Target, a heavy-metal-associated domain-containing protein from Anaerotruncus: MSRESAYFIVRNLDGKHDLKELKQKLDTLRGVSSVSVNTQNHLVSVDYDSSGVTYDRIEHRLNRLGYEIAADASNIQTQ

Starting antibody Fv: VH: QVQLQQSGAELMKPGASVKISCKATGYTFINSYIAWVKQRPGHGLEWIGEIKIVSGKTNYNEKFKGKATFTADTSSNTAYMQLSSLTSEDSAVYYCARRGVFPSPLDYWGQGTTLTVSS VL: DIQMTQTTSSLSASLGDRVTISCRASQDIEEVLNWYQQKPDGTVKLLIYYASKLQSGVPSRFSGSGSGTDYSLTISNLEQEDIATYFCQQRALPPFTFGGGTKLEIK

This is the structural model for those sequences.
Amino acid sequence: MSRESAYFIVRNLDGKHDLKELKQKLDTLRGVSSVSVNTQNHLVSVDYDSSGVTYDRIEHRLNRLGYEIAADASNIQTQ
Amino acid sequence: QVQLQQSGAELMKPGASVKISCKATGYTFINSYIAWVKQRPGHGLEWIGEIKIVSGKTNYNEKFKGKATFTADTSSNTAYMQLSSLTSEDSAVYYCARRGVFPSPLDYWGQGTTLTVSS
Amino acid sequence: DIQMTQTTSSLSASLGDRVTISCRASQDIEEVLNWYQQKPDGTVKLLIYYASKLQSGVPSRFSGSGSGTDYSLTISNLEQEDIATYFCQQRALPPFTFGGGTKLEIK
């Protein structure tokens, strides 16, 4: 099992509605284990098993739900 | 400008090993993946696998496990693929390609490296 | 593994034509599909990602469509520089497989 995390900076997050919708819609992807939303930081965090679902599929699902991804924080190296 | 420069053509004997390099310029290398792709006439394109540069974590196509090994050197912005126990089936053009993190398709490709394995 | 099929291996068309290249997946890939162009000299470029999104710098005469298992790349107003082989690739489930390619030639 290949545990991974993806961190998306998403425009137009609206708080309570977005958390419920994102959890419901992303949890249908086999391999997603948790979803969290931080509206203050515009952050959607997804933990997943990369053997069951891909980063690309998660990213596209966000696009299909109408979320505009501005950046990806998953690979940012701290200096 | 993003550029991936691959090492030159190789002529090898069966049973040997070869290491193909892919030097990245024009972007922040550590914030990406490098994918490797094999092209043989009559067999199209095959995804060999990918390496996440920041962590060194690899994802291999099962068909190429034990054949291909990926490494990266962040000090020289260079990714490597080693092919072991060469056979004539390994004769192909090999590409490296950048997989961006957002969006994640293979958006920039190297020029290709021709490997010929002759008995 | 997900098999990607491009049933047309070679296509011949005239300048100015509209051509459509098909790609079929062996199972639903939810539009997680890319199109690549390989020129005769071997250089490869990304054209389309997520089935329909145009990569920056690619002429607008290229477009992509499809859903589920059936996808297509359309080139309108065909130009000489469009002589190439076109590949689809799915990234819905590893291994990330390619179609067999469609070679486009100008009559």

The site centred on the target's helical stretch from Y55 to R64, with T54 and nearby loop residues on one side and E4, I69 and D72 also within reach. Antibody residues are labelled HC (heavy chain) or LC (light chain) and numbered sequentially along each chain; unlabelled residues belong to the target. All structures and effects were computed, and none was measured experimentally. Each candidate was built on, and compared with, the best design so far, called the incumbent.

HC I30R/K52V reduced predicted binding. HC I30 in CDR-H1 had only grazed N75, and HC K52 in CDR-H2 had grazed S74 and N75. The candidate could not be placed reliably on the target, which such marginal contacts do not explain.

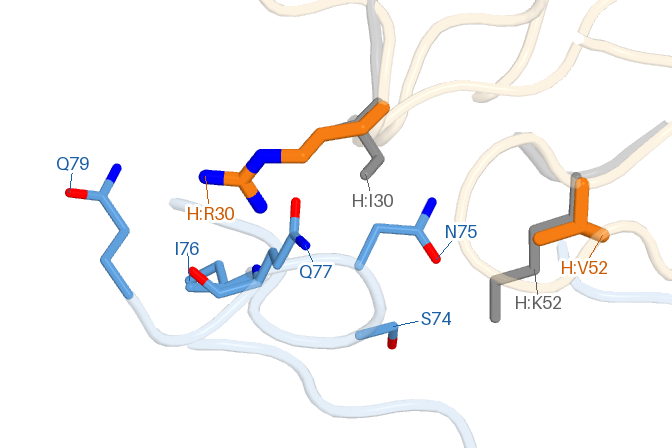
HC I30R/K52V overlaid on the incumbent's pose near S74 and N75, with old side chains gray, new ones orange and target residues blue. In every panel, a dashed line is a polar contact in that particular model; the description keeps to bonds found in a majority of the models.

LC Y50I/L93Q was predicted to be deleterious. LC Y50 in CDR-L2 had lain against E59 and H60, hydrogen bonding to E59 and the D56 backbone, while LC L93 in CDR-L3 only brushed S51, G52 and T54. The new pose was uncertain. Isoleucine cannot make tyrosine's side-chain hydrogen bonds, a plausible cause, though the mutations were not separated.

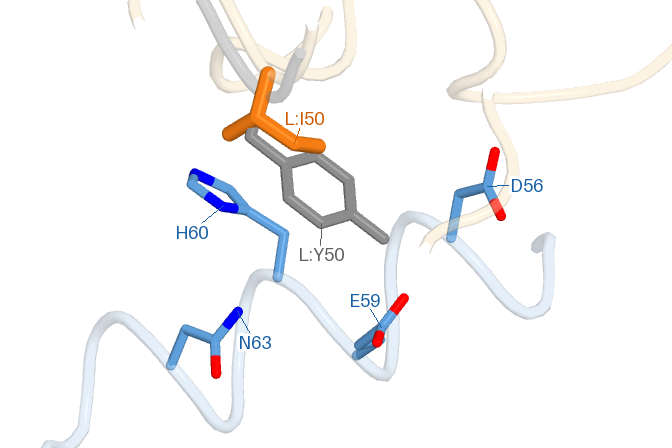
LC Y50I beside D56, E59, H60 and N63.

The LC E30Y/F96Y candidate was expected to be a weaker binder. LC E30 in CDR-L1 had formed salt bridges with R57 and R61, and LC F96 in CDR-L3 had rested on T54. No dependable pose emerged. Removing an acid from beside these arginines may have hurt, as may the added hydroxyl near T54.

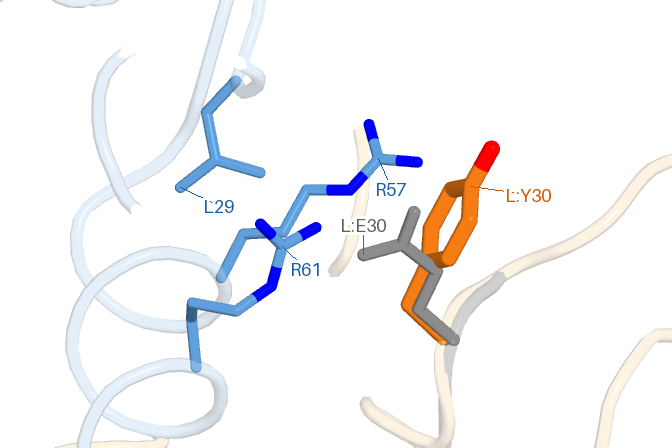
LC E30Y overlaid on the incumbent's pose near L29, R57 and R61.

With HC K52R/LC P94L, predicted binding was greatly improved, and this candidate became the incumbent. HC R52 only skimmed N75, much as the lysine had skimmed S74 and N75. In CDR-L3, LC L94 packed against S50, which the proline had scarcely reached. These small changes hardly explain the gain, although later models showed HC R52 in a salt bridge with D72. Neither mutation can take sole credit.

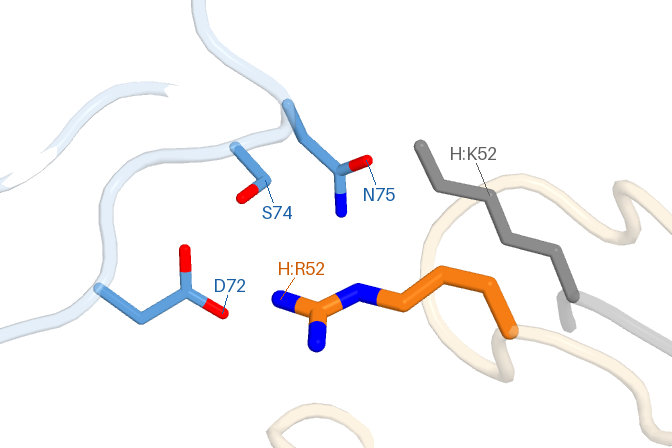
HC K52R beside D72, S74 and N75.

LC A92T/L94E was predicted to be strongly deleterious. LC T92 leaned on R57 but lacked the alanine's backbone hydrogen bond to T54. LC E94 gave up the packing on S50, and LC L93 lost its contact with G52. CDR-L3 seemed to have loosened its hold, despite a new backbone hydrogen bond between LC E30 and H60.

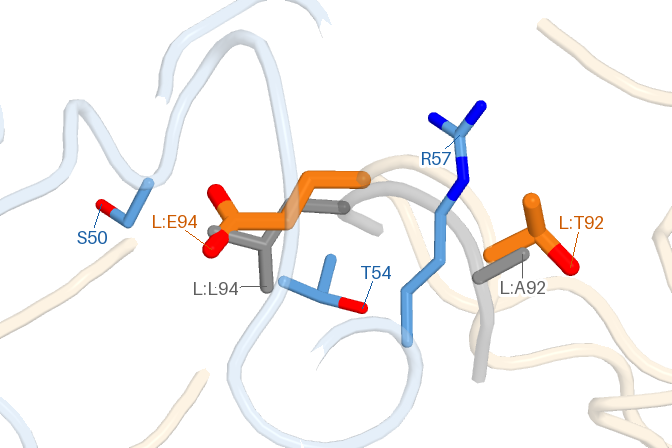
LC A92T/L94E near S50, T54 and R57.

Predicted binding fell sharply with LC R91F/L93I. In CDR-L3, LC R91 had packed on D56, formed a salt bridge with it and made a backbone hydrogen bond to T54; LC L93 had rested on G52. The candidate had no trustworthy pose. Phenylalanine offers an aspartate no countercharge, which probably contributed.

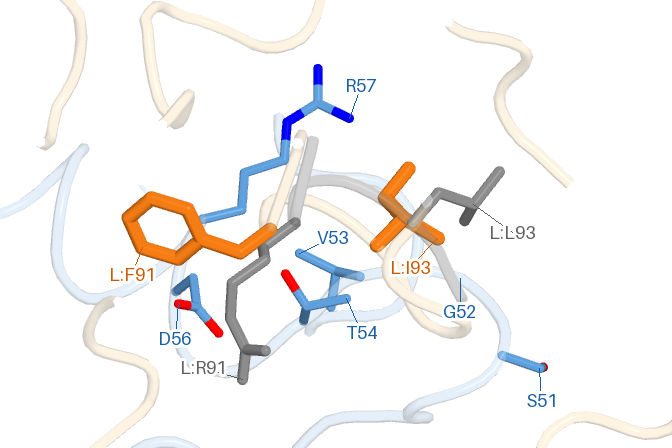
LC R91F/L93I overlaid on the incumbent's pose near G52, T54 and D56.

HC K57D/F102L left predicted binding essentially unchanged, so the incumbent stayed. In CDR-H2, the charge reversal removed the salt bridge to E4. In CDR-H3, HC L102 kept the phenylalanine's contacts with E59 and I69 and added F8, Y55, A71 and D72, while HC S104 lost its hydrogen bond to D56. Broader packing may have offset the polar losses.

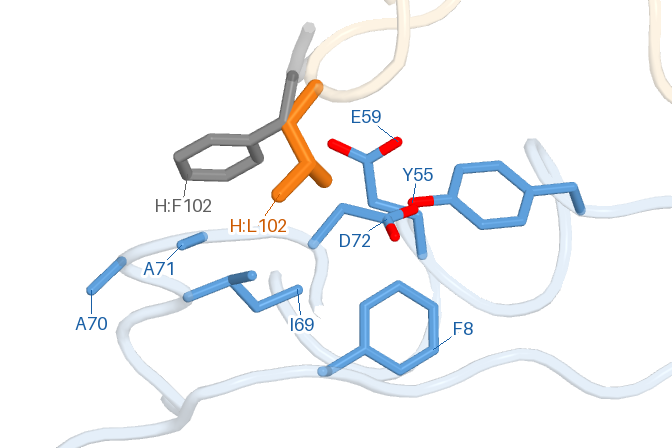
HC F102L among F8, Y55, E59, I69, A71 and D72.

LC R91H/A92N was expected to be a much weaker binder. Both original residues had made backbone hydrogen bonds to T54, and the arginine had paired with D56. The pose became unreliable. Histidine is shorter and usually uncharged, so it was probably a poor partner for D56, though the asparagine may also have disturbed the loop.

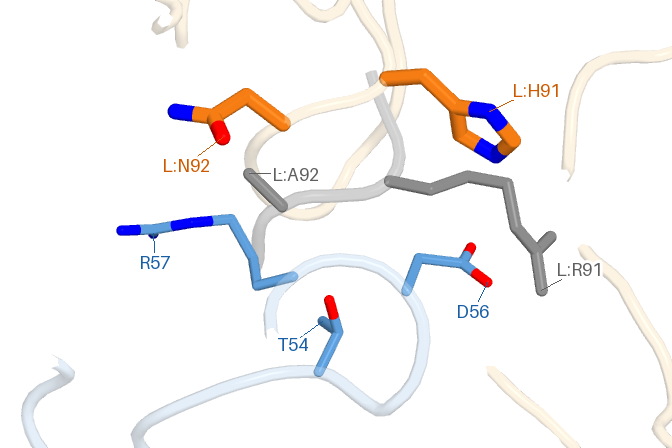
LC R91H/A92N near T54, D56 and R57.

HC F102V was predicted to be beneficial and was carried forward. The phenylalanine had packed on E59 and I69, whereas the valine sat against I69 and D72. As a lone mutation, it suggested that a compact aliphatic side chain fits this partly hydrophobic patch better than an aromatic ring.

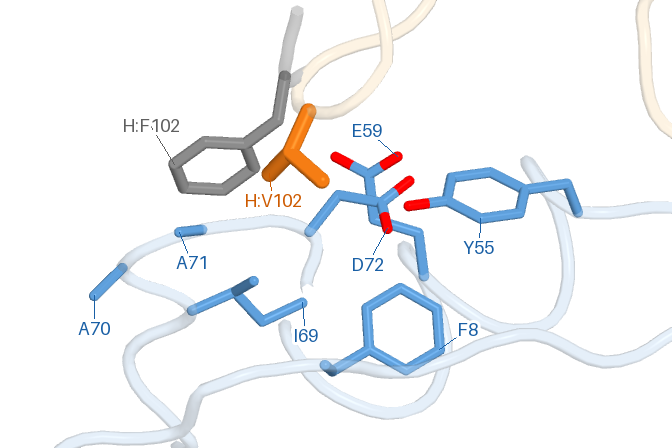
HC F102V near E59, I69 and D72.

LC L93V reduced predicted binding. Leucine had packed against G52, but valine only brushed T54 and R57. Glycine leaves the target's backbone exposed, and the shorter side chain apparently could not reach across to cover it.

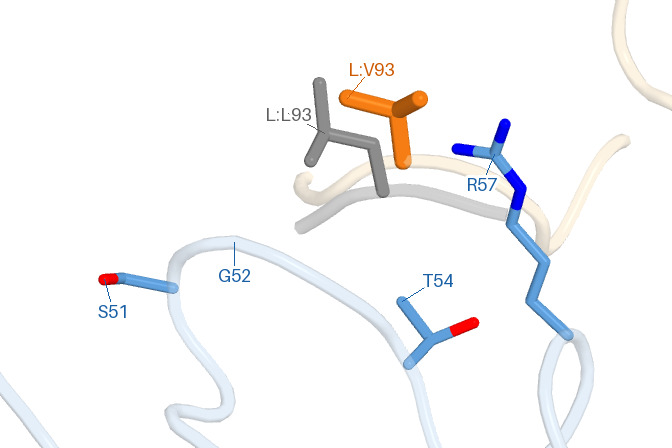
LC L93V near S51, G52, T54 and R57.

For LC E31I, predicted binding was greatly reduced. Isoleucine preserved this CDR-L1 position's packing on H60 but could not replace the glutamate's salt bridge with R64. With no other mutation present, the result pointed to charge pairing as important on this basic face of the helix.

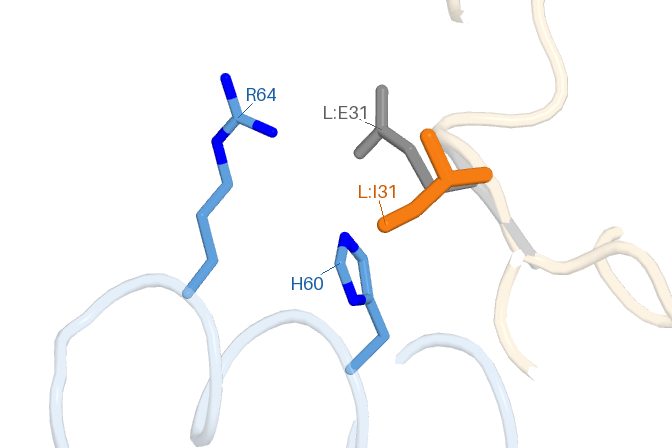
LC E31I beside H60 and R64.

HC V54K/LC R91Q was predicted to be highly deleterious, and no credible pose was found. HC V54 in CDR-H2 had hardly met N75, whereas LC R91 had engaged T54 and D56. Glutamine can hydrogen bond but has no charge. The arginine's loss was again the likelier cause, although it was never tested alone.

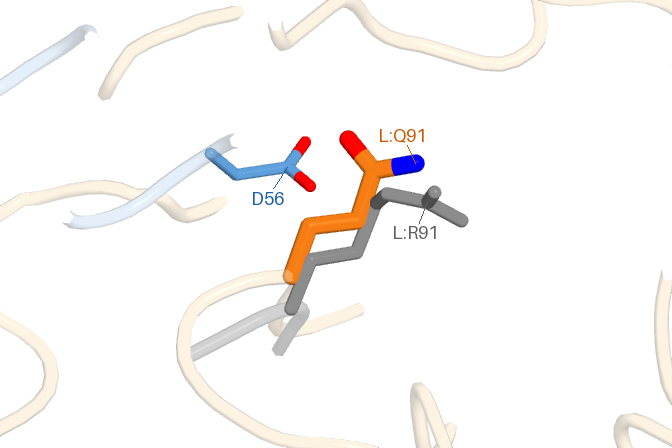
LC R91Q overlaid on the incumbent's pose beside D56.

The LC E31D/Y50K candidate was expected to bind more weakly. LC D31 still packed on H60 but lost the salt bridge to R64, perhaps being too short. LC K50 kept the packing on E59 and H60 and gained a salt bridge to E59 and a hydrogen bond to N63, but let go of D56. The new polar contacts evidently did not repay the losses.

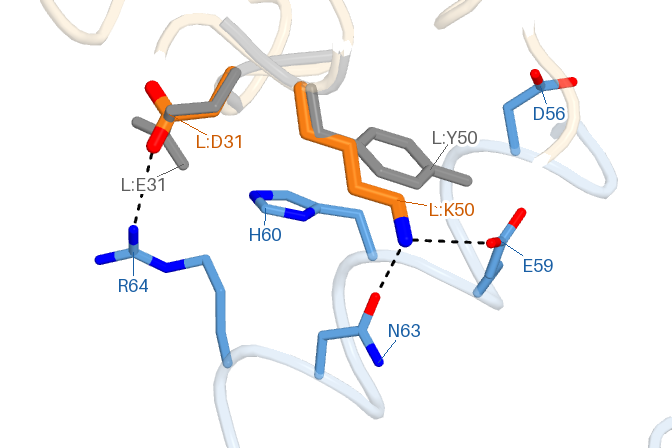
LC E31D/Y50K near D56, E59, H60, N63 and R64.

HC V102Y/LC Y50L lowered predicted binding markedly. HC Y102 exchanged the valine's D72 contact for E59, resembling the earlier phenylalanine. LC L50 retained only H60, losing the tyrosine's hydrogen bonds. The HC R52 salt bridge to D72 and the LC A92 bond to T54 also vanished, while LC E30 gained a backbone bond to H60, suggesting that the whole interface had shifted.

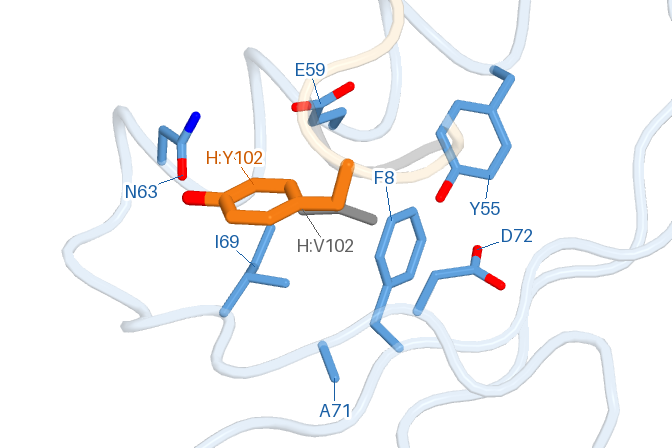
HC V102Y near E59, I69 and D72.

LC E30W/E31Q was expected to be a far weaker binder. LC W30 still lay on R57, but the salt bridges to R57 and R61 were gone, and LC Q31 barely reached H60 and R64. HC R52 lost its bridge to D72, and LC L93 left G52. New CDR-H3 contacts with Y55, E59 and A71 apparently could not compensate for neutralizing both acids.

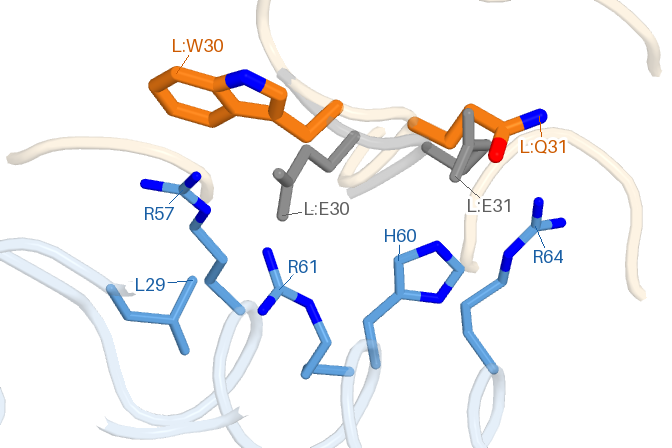
LC E30W/E31Q near R57, H60, R61 and R64.

Predicted binding was reduced by HC S104R/LC A92H. HC S104 in CDR-H3 had hydrogen bonded to D56, yet the arginine found no stable contact despite its complementary charge. LC H92 traded the backbone bond to T54 for packing and a hydrogen bond on R57. HC R52 moved from D72 to S74, and the links from HC V101 to Y55 and LC E30 to R61 broke. The bulkier residues may have crowded the helix.

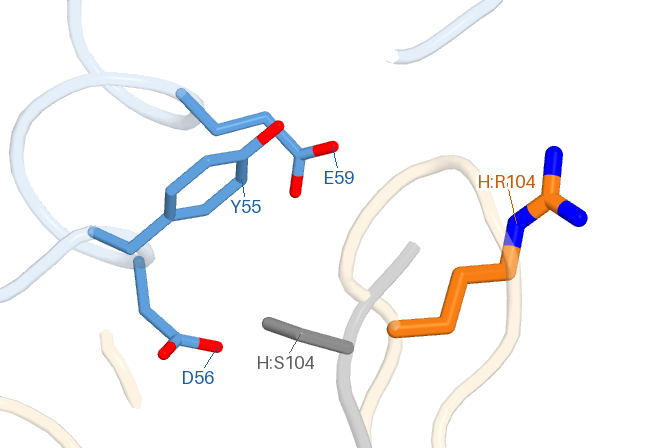
HC S104R near Y55, D56 and E59.

HC S104T/LC E30D improved predicted binding and replaced the incumbent. HC T104 kept the hydrogen bond to D56 and added packing on Y55 and D56, plausibly through its extra methyl group. LC D30 held R57 and R61 and also paired with R64. LC E31 gained a hydrogen bond to H60, while HC K57 lost packing on E4 but kept its salt bridge. Either mutation, or both, could explain the gain.

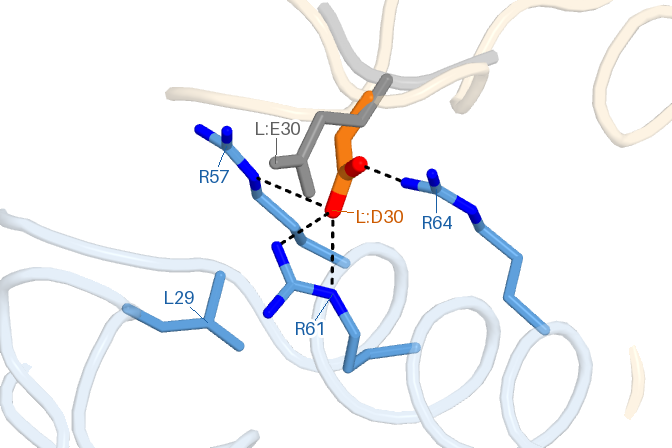
LC E30D near R57, R61 and R64.

That candidate was the best overall. It carried HC K52R/F102V/S104T and LC E30D/P94L, had a confidently modelled interface and was expected to be a much stronger binder than the starting Fv.

Final design: VH: QVQLQQSGAELMKPGASVKISCKATGYTFINSYIAWVKQRPGHGLEWIGEIRIVSGKTNYNEKFKGKATFTADTSSNTAYMQLSSLTSEDSAVYYCARRGVVPTPLDYWGQGTTLTVSS VL: DIQMTQTTSSLSASLGDRVTISCRASQDIDEVLNWYQQKPDGTVKLLIYYASKLQSGVPSRFSGSGSGTDYSLTISNLEQEDIATYFCQQRALLPFTFGGGTKLEIK

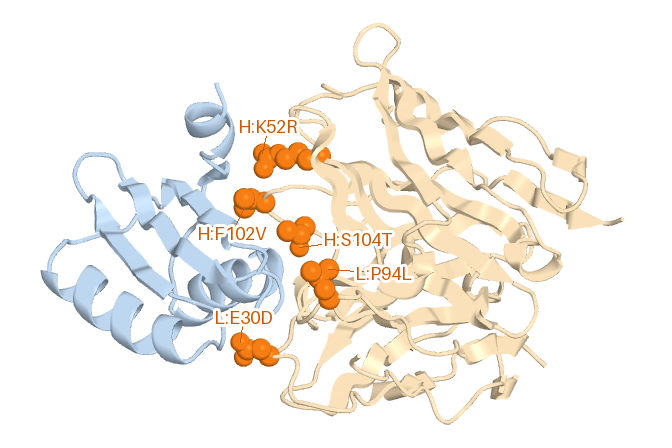
The final complex, with the target pale blue, the antibody pale orange and the mutated side chains as orange spheres.

For this target, the predictions favor charges matched to each face of the helix. R57, R61, R64 and H60 are best met by acids, aspartate at LC 30 and glutamate at LC 31. D56 favors arginine at LC 91 and a small hydroxyl-bearing residue at HC 104, while tyrosine at LC 50 links the D56 backbone to E59 and H60. Near G52 and T54, the models favor alanine at LC 92 and leucine at LC 93, with LC F96 resting on T54. The I69 patch suits valine at HC 102, and arginine at HC 52 can reach D72, S74 and N75. The changes to avoid, several judged only in pairs, are neutralizing the CDR-L1 acids, replacing LC R91 or LC Y50, shortening LC L93, and adding bulk at LC 92 or large side chains at HC 102 and HC 104.